Side-chain swaps in an antibody Fv against a Lachnospira PemK-like toxin

The surface covered by the binder combined hydrophobic strand and loop residues, exposed loop backbone, and a scattering of acidic side chains and lysines. It belonged to a PemK-like, MazF-like toxin of a type II toxin-antitoxin system from Lachnospira. All structures and outcomes described here were computed, and none was tested experimentally.

Target sequence: MAANIKQGDIIEVVGIDFVPLVINNNENARDAKVMVCPIIDEDKNNDKHVYVEGEKIKGYACCDQVRRINLLAKQYKAIDHISYEDIAKITRTVNSMMNFF

Starting Fv: VH: EVQLQESGPSLVKPSQTLSLTCSVTGDSVTSGWWSWIRKFPGNKLEYMGYIDEDGGTYYHPSLKSRISITRDTSKNQYYLQLNSVTTEDTATYYCASSFMDVWGAGTTVTVSS VL: DIVLTQSPATLSVTPGDSVSLSCRASQSVGLRLHWYQQKSHESPRLLIKYISLRESGIPSRFSGSGSGTDFTLSINSVETEDFGMYFCQQTTQLPWTFGGGTKLEIK

In silico complex, binder last:
Amino acid sequence: MAANIKQGDIIEVVGIDFVPLVINNNENARDAKVMVCPIIDEDKNNDKHVYVEGEKIKGYACCDQVRRINLLAKQYKAIDHISYEDIAKITRTVNSMMNFF
Amino acid sequence: EVQLQESGPSLVKPSQTLSLTCSVTGDSVTSGWWSWIRKFPGNKLEYMGYIDEDGGTYYHPSLKSRISITRDTSKNQYYLQLNSVTTEDTATYYCASSFMDVWGAGTTVTVSS
Amino acid sequence: DIVLTQSPATLSVTPGDSVSLSCRASQSVGLRLHWYQQKSHESPRLLIKYISLRESGIPSRFSGSGSGTDFTLSINSVETEDFGMYFCQQTTQLPWTFGGGTKLEIK
Repeated sequence: MAANIKQGDIIEVVGIDFVPLVINNNENARDAKVMVCPIIDEDKNNDKHVYVEGEKIKGYACCDQVRRINLLAKQYKAIDHISYEDIAKITRTVNSMMNFF
Repeated sequence: EVQLQESGPSLVKPSQTLSLTCSVTGDSVTSGWWSWIRKFPGNKLEYMGYIDEDGGTYYHPSLKSRISITRDTSKNQYYLQLNSVTTEDTATYYCASSFMDVWGAGTTVTVSS
Repeated sequence: DIVLTQSPATLSVTPGDSVSLSCRASQSVGLRLHWYQQKSHESPRLLIKYISLRESGIPSRFSGSGSGTDFTLSINSVETEDFGMYFCQQTTQLPWTFGGGTKLEIK
């Protein structure tokens, strides 16, 4: 099922206590590992939190909390998807943290 | 298509052990979480616990001393055992799938002398 | 434990009416607030998850909204098949908890 999960998807994963937004999924992935960050509904006034909207789910992507999750033997599915514009904001924010001088 | 069905006794005497079986078709009990929920008279729902993909369990704190959730992967079944029941355990018992989007039909258990 | 308080306990309405059912949480539950319908002699049916996402096969007359601690299930133009119990559930913190329910009944 990891092959059906793509960048920008908001997913449901049984056994995880946050709402993941997919930042990256290796298109050739056979190992069901994805890079995500949490979406929360509260504005924490953190400049690394990016407001995003799916078709129904709205919130703040916590770009300072990127993590890899292993979906092997877990039940998961895509439940929403954010816009291309929001994906670009997320990508820029994540990349900016890796490029600090 | 995932389907769940509860089975077990409808009447249990106080101080005995309530044992229920959930039979699962269309998915594996080793994939995701599998839950037990009960509904008391008066329409109160209580989440009782789950068994996870590795066989680990979570139990509601109020039940932790009396409850056991186990599974048999060869039969694709999981089980509820509730020890030392009282009349307050009278309820309809449901099993439910990982996303809680598929529920069994429920089985009503009365605890009475 | 997070307590979910539903109000009113009972709504008596005529088919065609529009209604709103309230769920209030004792603390913020974030996005993990869900709604179930249960008709007499049936198991609970998941209607809406994550506040506003309708499950597959759920009519568009059902909608969910809210944030923080205050959530609403709305039914636009109630149909005869909609009568029954409605429960909210939070899955933010174990133990997961349900509200006490609202009974939607025919006037």

Binder residues are labelled heavy or light and numbered sequentially along each chain, not by an antibody scheme; residues without a chain label belong to the target. In the starting model, heavy W33 lay against V14 and G15, heavy F99 spanned E12, V14 and Q75 to K77, and heavy E53 and heavy D101 formed salt bridges with K74 and K77, respectively. Light R32 hydrogen-bonded to the backbone of I16 and F18, while light L31, light Y50 and light L53 together covered V19, I57 and I79. Each candidate was built from and compared with the incumbent, the best design up to that point.

The swap heavy S31→I, in CDR-H1, raised predicted affinity. Serine had made a backbone hydrogen bond to Q75, whereas isoleucine rested against A73, K74 and Q75. The larger nonpolar side chain probably helped by covering the alanine and the aliphatic portions of its neighbours. This candidate became the incumbent.

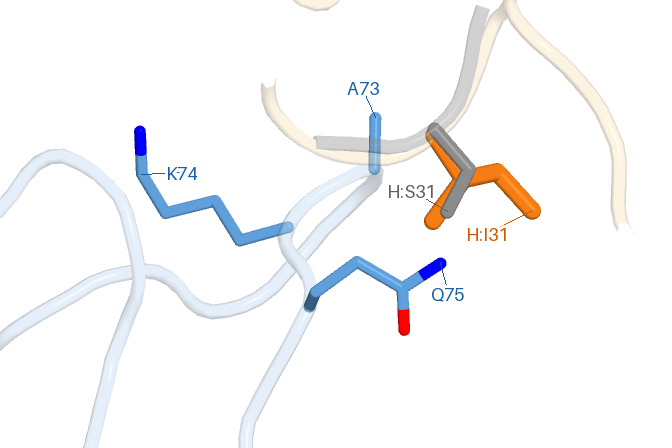
Heavy S31→I beside target A73, K74 and Q75, with the old side chain in gray, the new one in orange and target residues in blue. Dashes in these pictures mark polar contacts in a single prediction; the text goes by what most predictions agree on, which may be fewer bonds.

With light L31→Y, in CDR-L1, computed binding went down sharply. Leucine had contacted V19 and D41, but the tyrosine variant could not be placed reliably on the target. The ring may have been a poor fit for the space that leucine occupied.

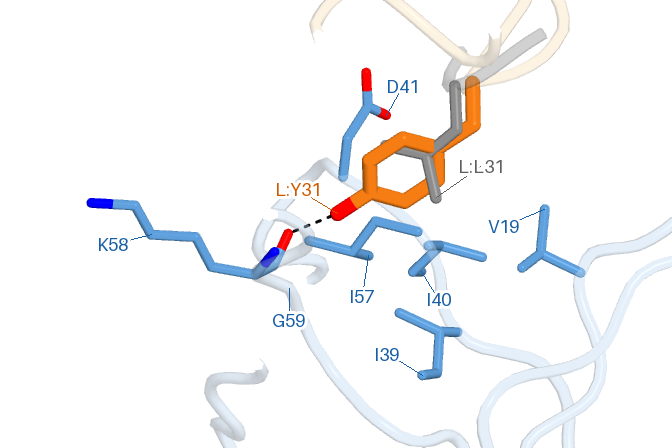
Light L31→Y among target residues including V19, I39, D41 and I57.

Heavy W33→Y, in CDR-H1, ranked far worse. Tryptophan had covered V14 and G15, and no dependable complex emerged with tyrosine. Glycine leaves the backbone accessible to a flat ring, and the broad indole may have covered it in a way the smaller phenol could not.

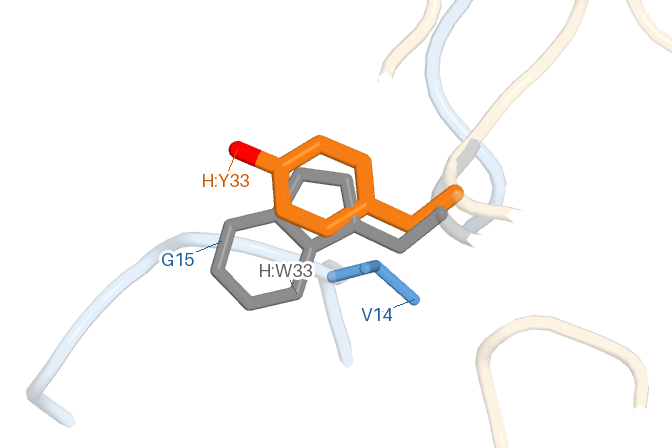
Heavy W33→Y next to target V14 and G15.

Predicted affinity was much lower after light L53→W, in CDR-L2. Leucine had fitted against K56, I57 and I79, while the position of the tryptophan variant remained uncertain. Both side chains are hydrophobic, so excess bulk was the likelier problem.

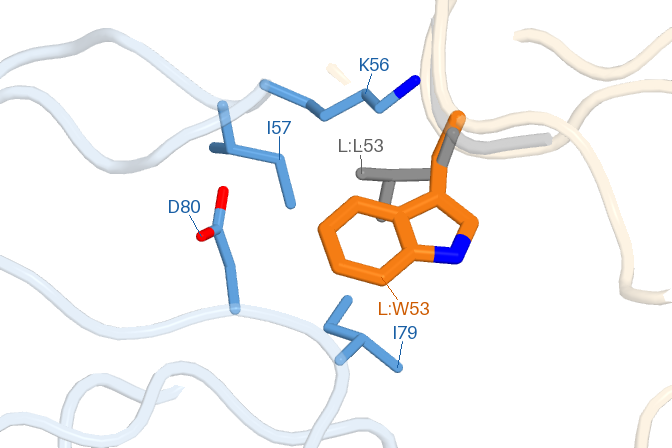
Light L53→W with target K56, I57, I79 and D80.

The neighbouring swap, light R54→Y, ranked worse. It removed a positive charge close to K56, and light Y50 recovered a hydrogen bond to E12 seen in the starting model, but the new tyrosine found no consistent partner. These contacts did not explain the loss, since relieving charge repulsion would ordinarily be expected to help.

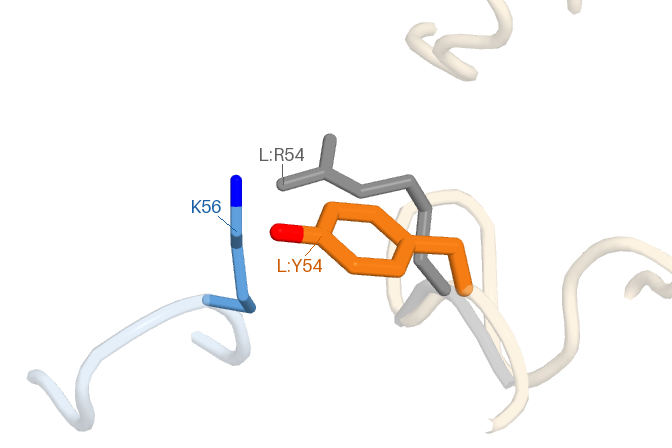
Light R54→Y near target K56.

Heavy T30→L and heavy E53→Y, made together, lowered computed binding greatly. The CDR-H1 threonine had only grazed A73, whereas the CDR-H2 glutamate had contacted A73 and paired with the charge of K74. The candidate had no reliable binding geometry. Loss of the salt bridge was a plausible cause, but neither swap was tested alone.

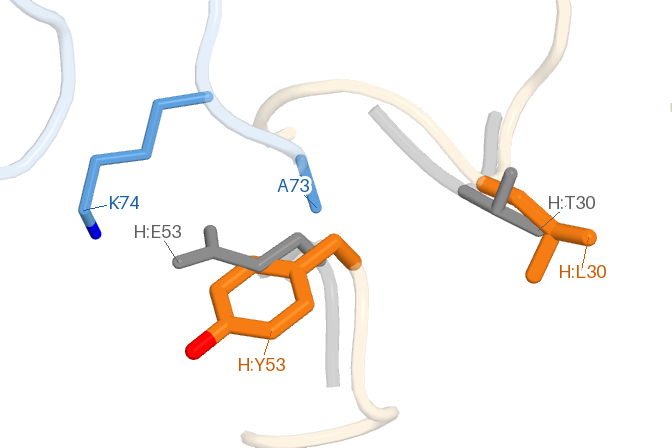
Heavy T30→L and heavy E53→Y, laid onto the earlier design's pose, with target A73 and K74.

Heavy I31→V left predicted affinity essentially unchanged. Valine reached A73, K74 and Q75 just as isoleucine had, suggesting that a branched nonpolar side chain was sufficient and the extra carbon mattered little. The incumbent kept its isoleucine, still its only difference from the start.

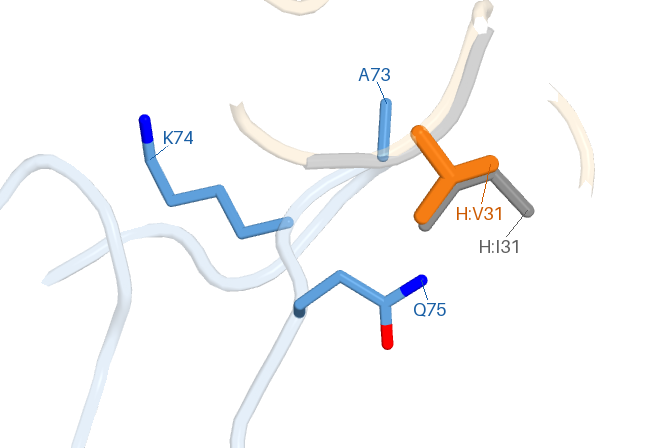
Heavy I31→V beside target A73, K74 and Q75.

With light G30→L, in CDR-L1, computed binding went up. Glycine had made only marginal contact with D41, while leucine reached the strand residue I40. New hydrogen bonds joined light S28 to E42 and heavy S98 to Q75, and a backbone hydrogen bond linked light L31 with D41, although heavy I31 and heavy E53 lost contact with A73. The added hydrophobic contact may have settled CDR-L1 against this stretch of the target. The candidate became the incumbent, carrying heavy I31 and light L30.

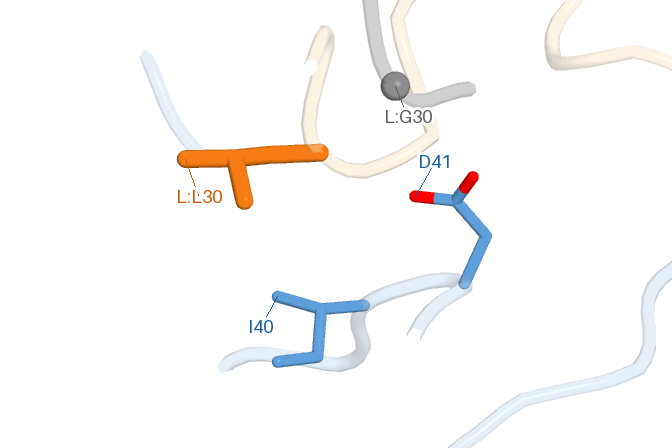
Light G30→L with target I40 and D41.

Light L31→Y, repeated on this new background, ranked far worse. Leucine had sat against V19, I39 and I57 and made the backbone hydrogen bond to D41. Tyrosine contacted V19, D41, I57 and K58 and bonded to the K58 backbone, but gave up I39 and the bond to D41. The hydrogen bonds from light S52 to the K56 backbone and from heavy S98 to Q75 also disappeared, suggesting that accommodating the longer side chain disturbed the wider interface.

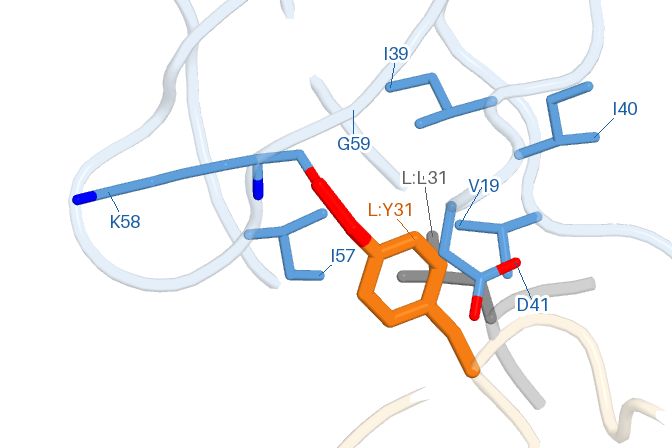
Light L31→Y amid target residues including V19, I39, D41, I57 and K58.

A candidate combining light R32→H with light L53→V had lower predicted affinity. Histidine stayed against F18 and V19 but lacked arginine's contact with D17 and its hydrogen bonds to the I16 and F18 backbone. Valine kept K56 and I57 without reaching I79, and light L31 lost its backbone bond to D41. The missing hydrogen bonds offered a likely explanation, although this pair could not separate the two swaps.

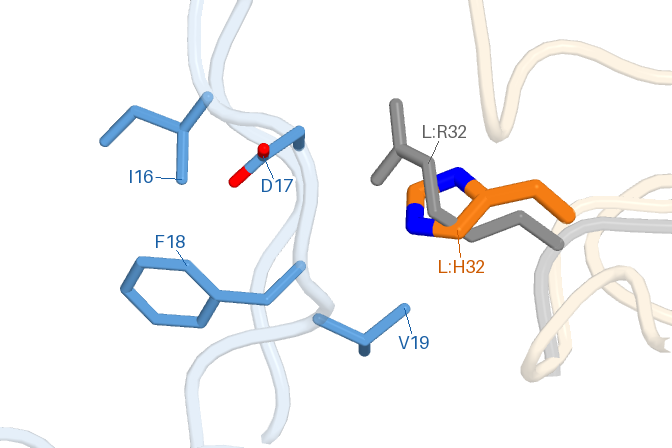
Light R32→H at target I16, D17, F18 and V19.

Light T92→I, in CDR-L3, ranked about level with the incumbent. Either side chain merely brushed D17, so the added hydrophobic surface apparently had little to cover. Elsewhere, light L31 gained contacts with I40 and D41, and heavy S98 lost its hydrogen bond to Q75. The swap was not kept.

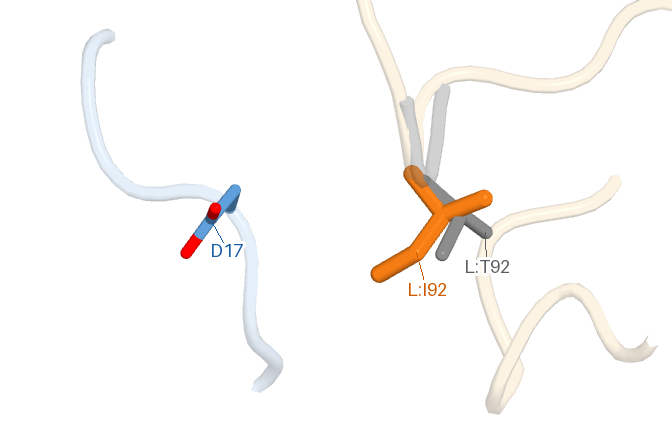
Light T92→I near target D17.

After heavy G56→S, in CDR-H2, computed binding stayed about the same. Neither residue engaged the target consistently, as expected for a small change outside the interface, and glycine was retained.

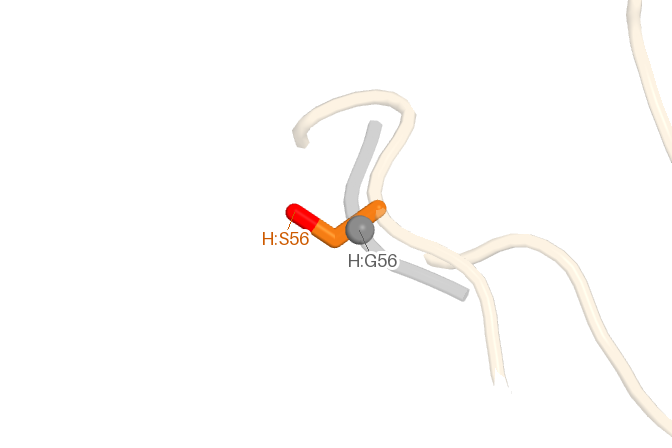
Heavy G56→S, with no target residue close enough to be drawn.

Pairing light R32→H with light R54→S made predicted affinity much lower. Histidine again touched F18 and V19 without bonding to the loop backbone, and serine removed the like charge near K56 but made no lasting contact. Heavy F99 gained V13 and lost K77, while the hydrogen bonds from light S28 to E42 and light L31 to D41 were lost. Any relief of repulsion was apparently too small to compensate.

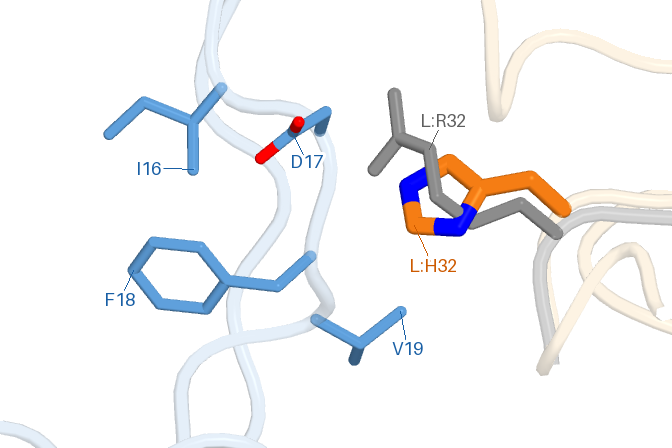
Light R32→H alongside target I16, D17, F18 and V19.

Light R32→H alone ranked far worse. Histidine contacted D17 and F18, but the bonds to the I16 and F18 backbone were gone, as were those from light S28 to E42 and light L31 to D41. This swap was therefore sufficient for a large loss. Arginine's long side chain can deliver several hydrogen-bond donors to backbone carbonyls, and its charge suits the adjacent D17; the shorter, mostly neutral histidine probably could do neither job.

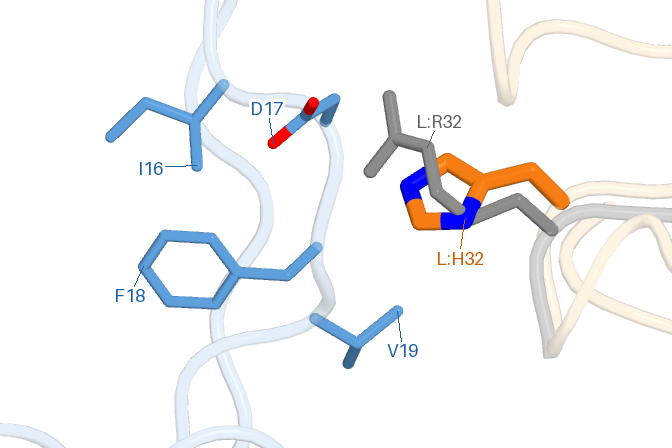
Light R32→H against the target loop from I16 to V19.

When light L31→Y and light R32→H were combined, computed binding went down, though less steeply than with either alone. Tyrosine lay against V19, I39, I40, D41 and I57 and bonded to the backbone of I40 and K58, while histidine only skimmed D17 and V19. Light L30 lost I40, light Y50 lost V19, and light S28 lost its bond to E42. Shortening one side chain may have made room for enlarging the other, without matching the original pair.

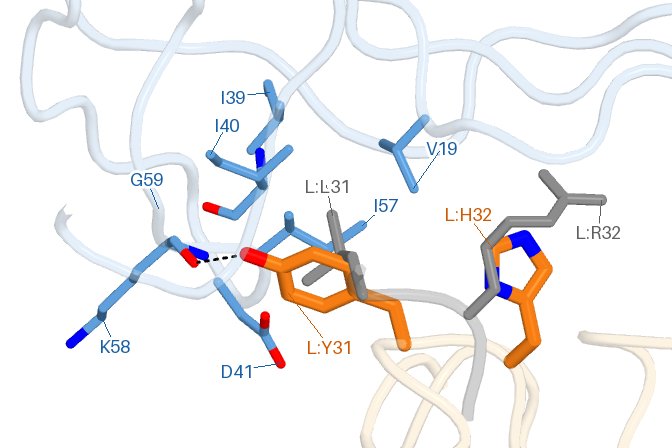
Light L31→Y and light R32→H with target residues including V19, I40, I57 and K58.

Heavy G56→S together with light L31→Y gave much lower predicted affinity. The serine had no stable target contact. Tyrosine retained V19, I39 and I57 but exchanged the backbone bond with D41 for a bond to the K58 backbone, and the links from light S28 to E42, light L30 to I40 and heavy S98 to Q75 were lost. Given the results of the single swaps, tyrosine was the probable cause.

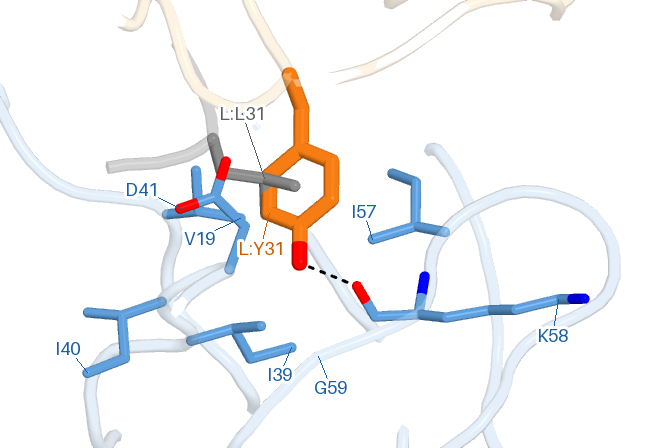
Light L31→Y surrounded by target residues including V19, I39, I57 and K58.

The candidate carrying light L30→R and light L53→V ranked better. Arginine preserved the contact with I40 and added a hydrogen bond to the D17 backbone, consistent with a side chain that has both an aliphatic stem and a polar tip. Valine touched only I57, where leucine had also reached K56 and I79, and light L31 gained contact with D41. The new hydrogen bond may have contributed, but neither swap was isolated. Both were carried forward.

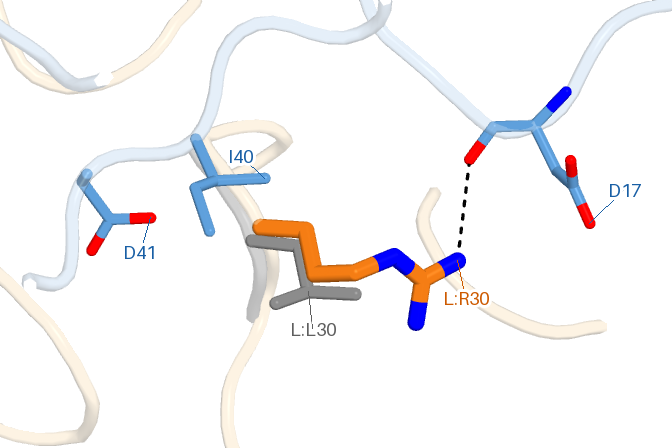
Light L30→R with target D17, I40 and D41.

That candidate was the best overall. It differed from the start by heavy S31→I, light G30→R and light L53→V, ranked far better than the starting Fv, and had a confidently predicted interface.

Final Fv: VH: EVQLQESGPSLVKPSQTLSLTCSVTGDSVTIGWWSWIRKFPGNKLEYMGYIDEDGGTYYHPSLKSRISITRDTSKNQYYLQLNSVTTEDTATYYCASSFMDVWGAGTTVTVSS VL: DIVLTQSPATLSVTPGDSVSLSCRASQSVRLRLHWYQQKSHESPRLLIKYISVRESGIPSRFSGSGSGTDFTLSINSVETEDFGMYFCQQTTQLPWTFGGGTKLEIK

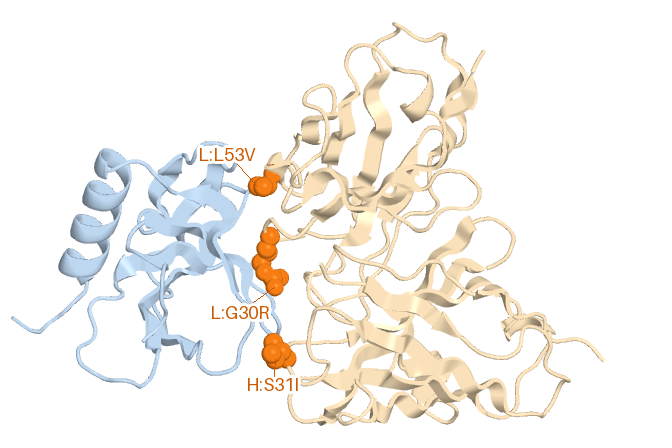
The whole final complex, with the target in pale blue, the binder in pale orange and the side chains that differ from the start as orange spheres.

Taken together, the predictions favored a binder whose CDR-L1 bridged the target's I16 to V19 loop and its I39 to E42 segment. They preferred arginine at light 32 for bonding to loop backbone, leucine at light 31 for the hydrophobic patch of V19, I39 and I57, and a side chain at light 30 long enough to reach I40, with arginine also reaching D17. On the heavy chain they favored tryptophan at 33 over V14 and G15, and isoleucine or valine at 31 beside Q75. Light 53 accommodated a modest aliphatic residue against I57. The aromatic rings of heavy F99 and light Y50 and the salt bridge from light K49 to E12 also formed part of the final interface, although they were never varied.

The predictions disfavored tyrosine at light 31, light 54 or heavy 33, tryptophan at light 53, histidine at light 32, and the joint introduction of heavy L30 and heavy Y53. Swaps at the margins, at light 92 and heavy 56, made little difference. Computed binding generally rose when small residues at the rim grew to meet nearby target surface, and fell when closely fitted leucines became aromatic or the hydrogen bonds to the I16 and F18 backbone were given up.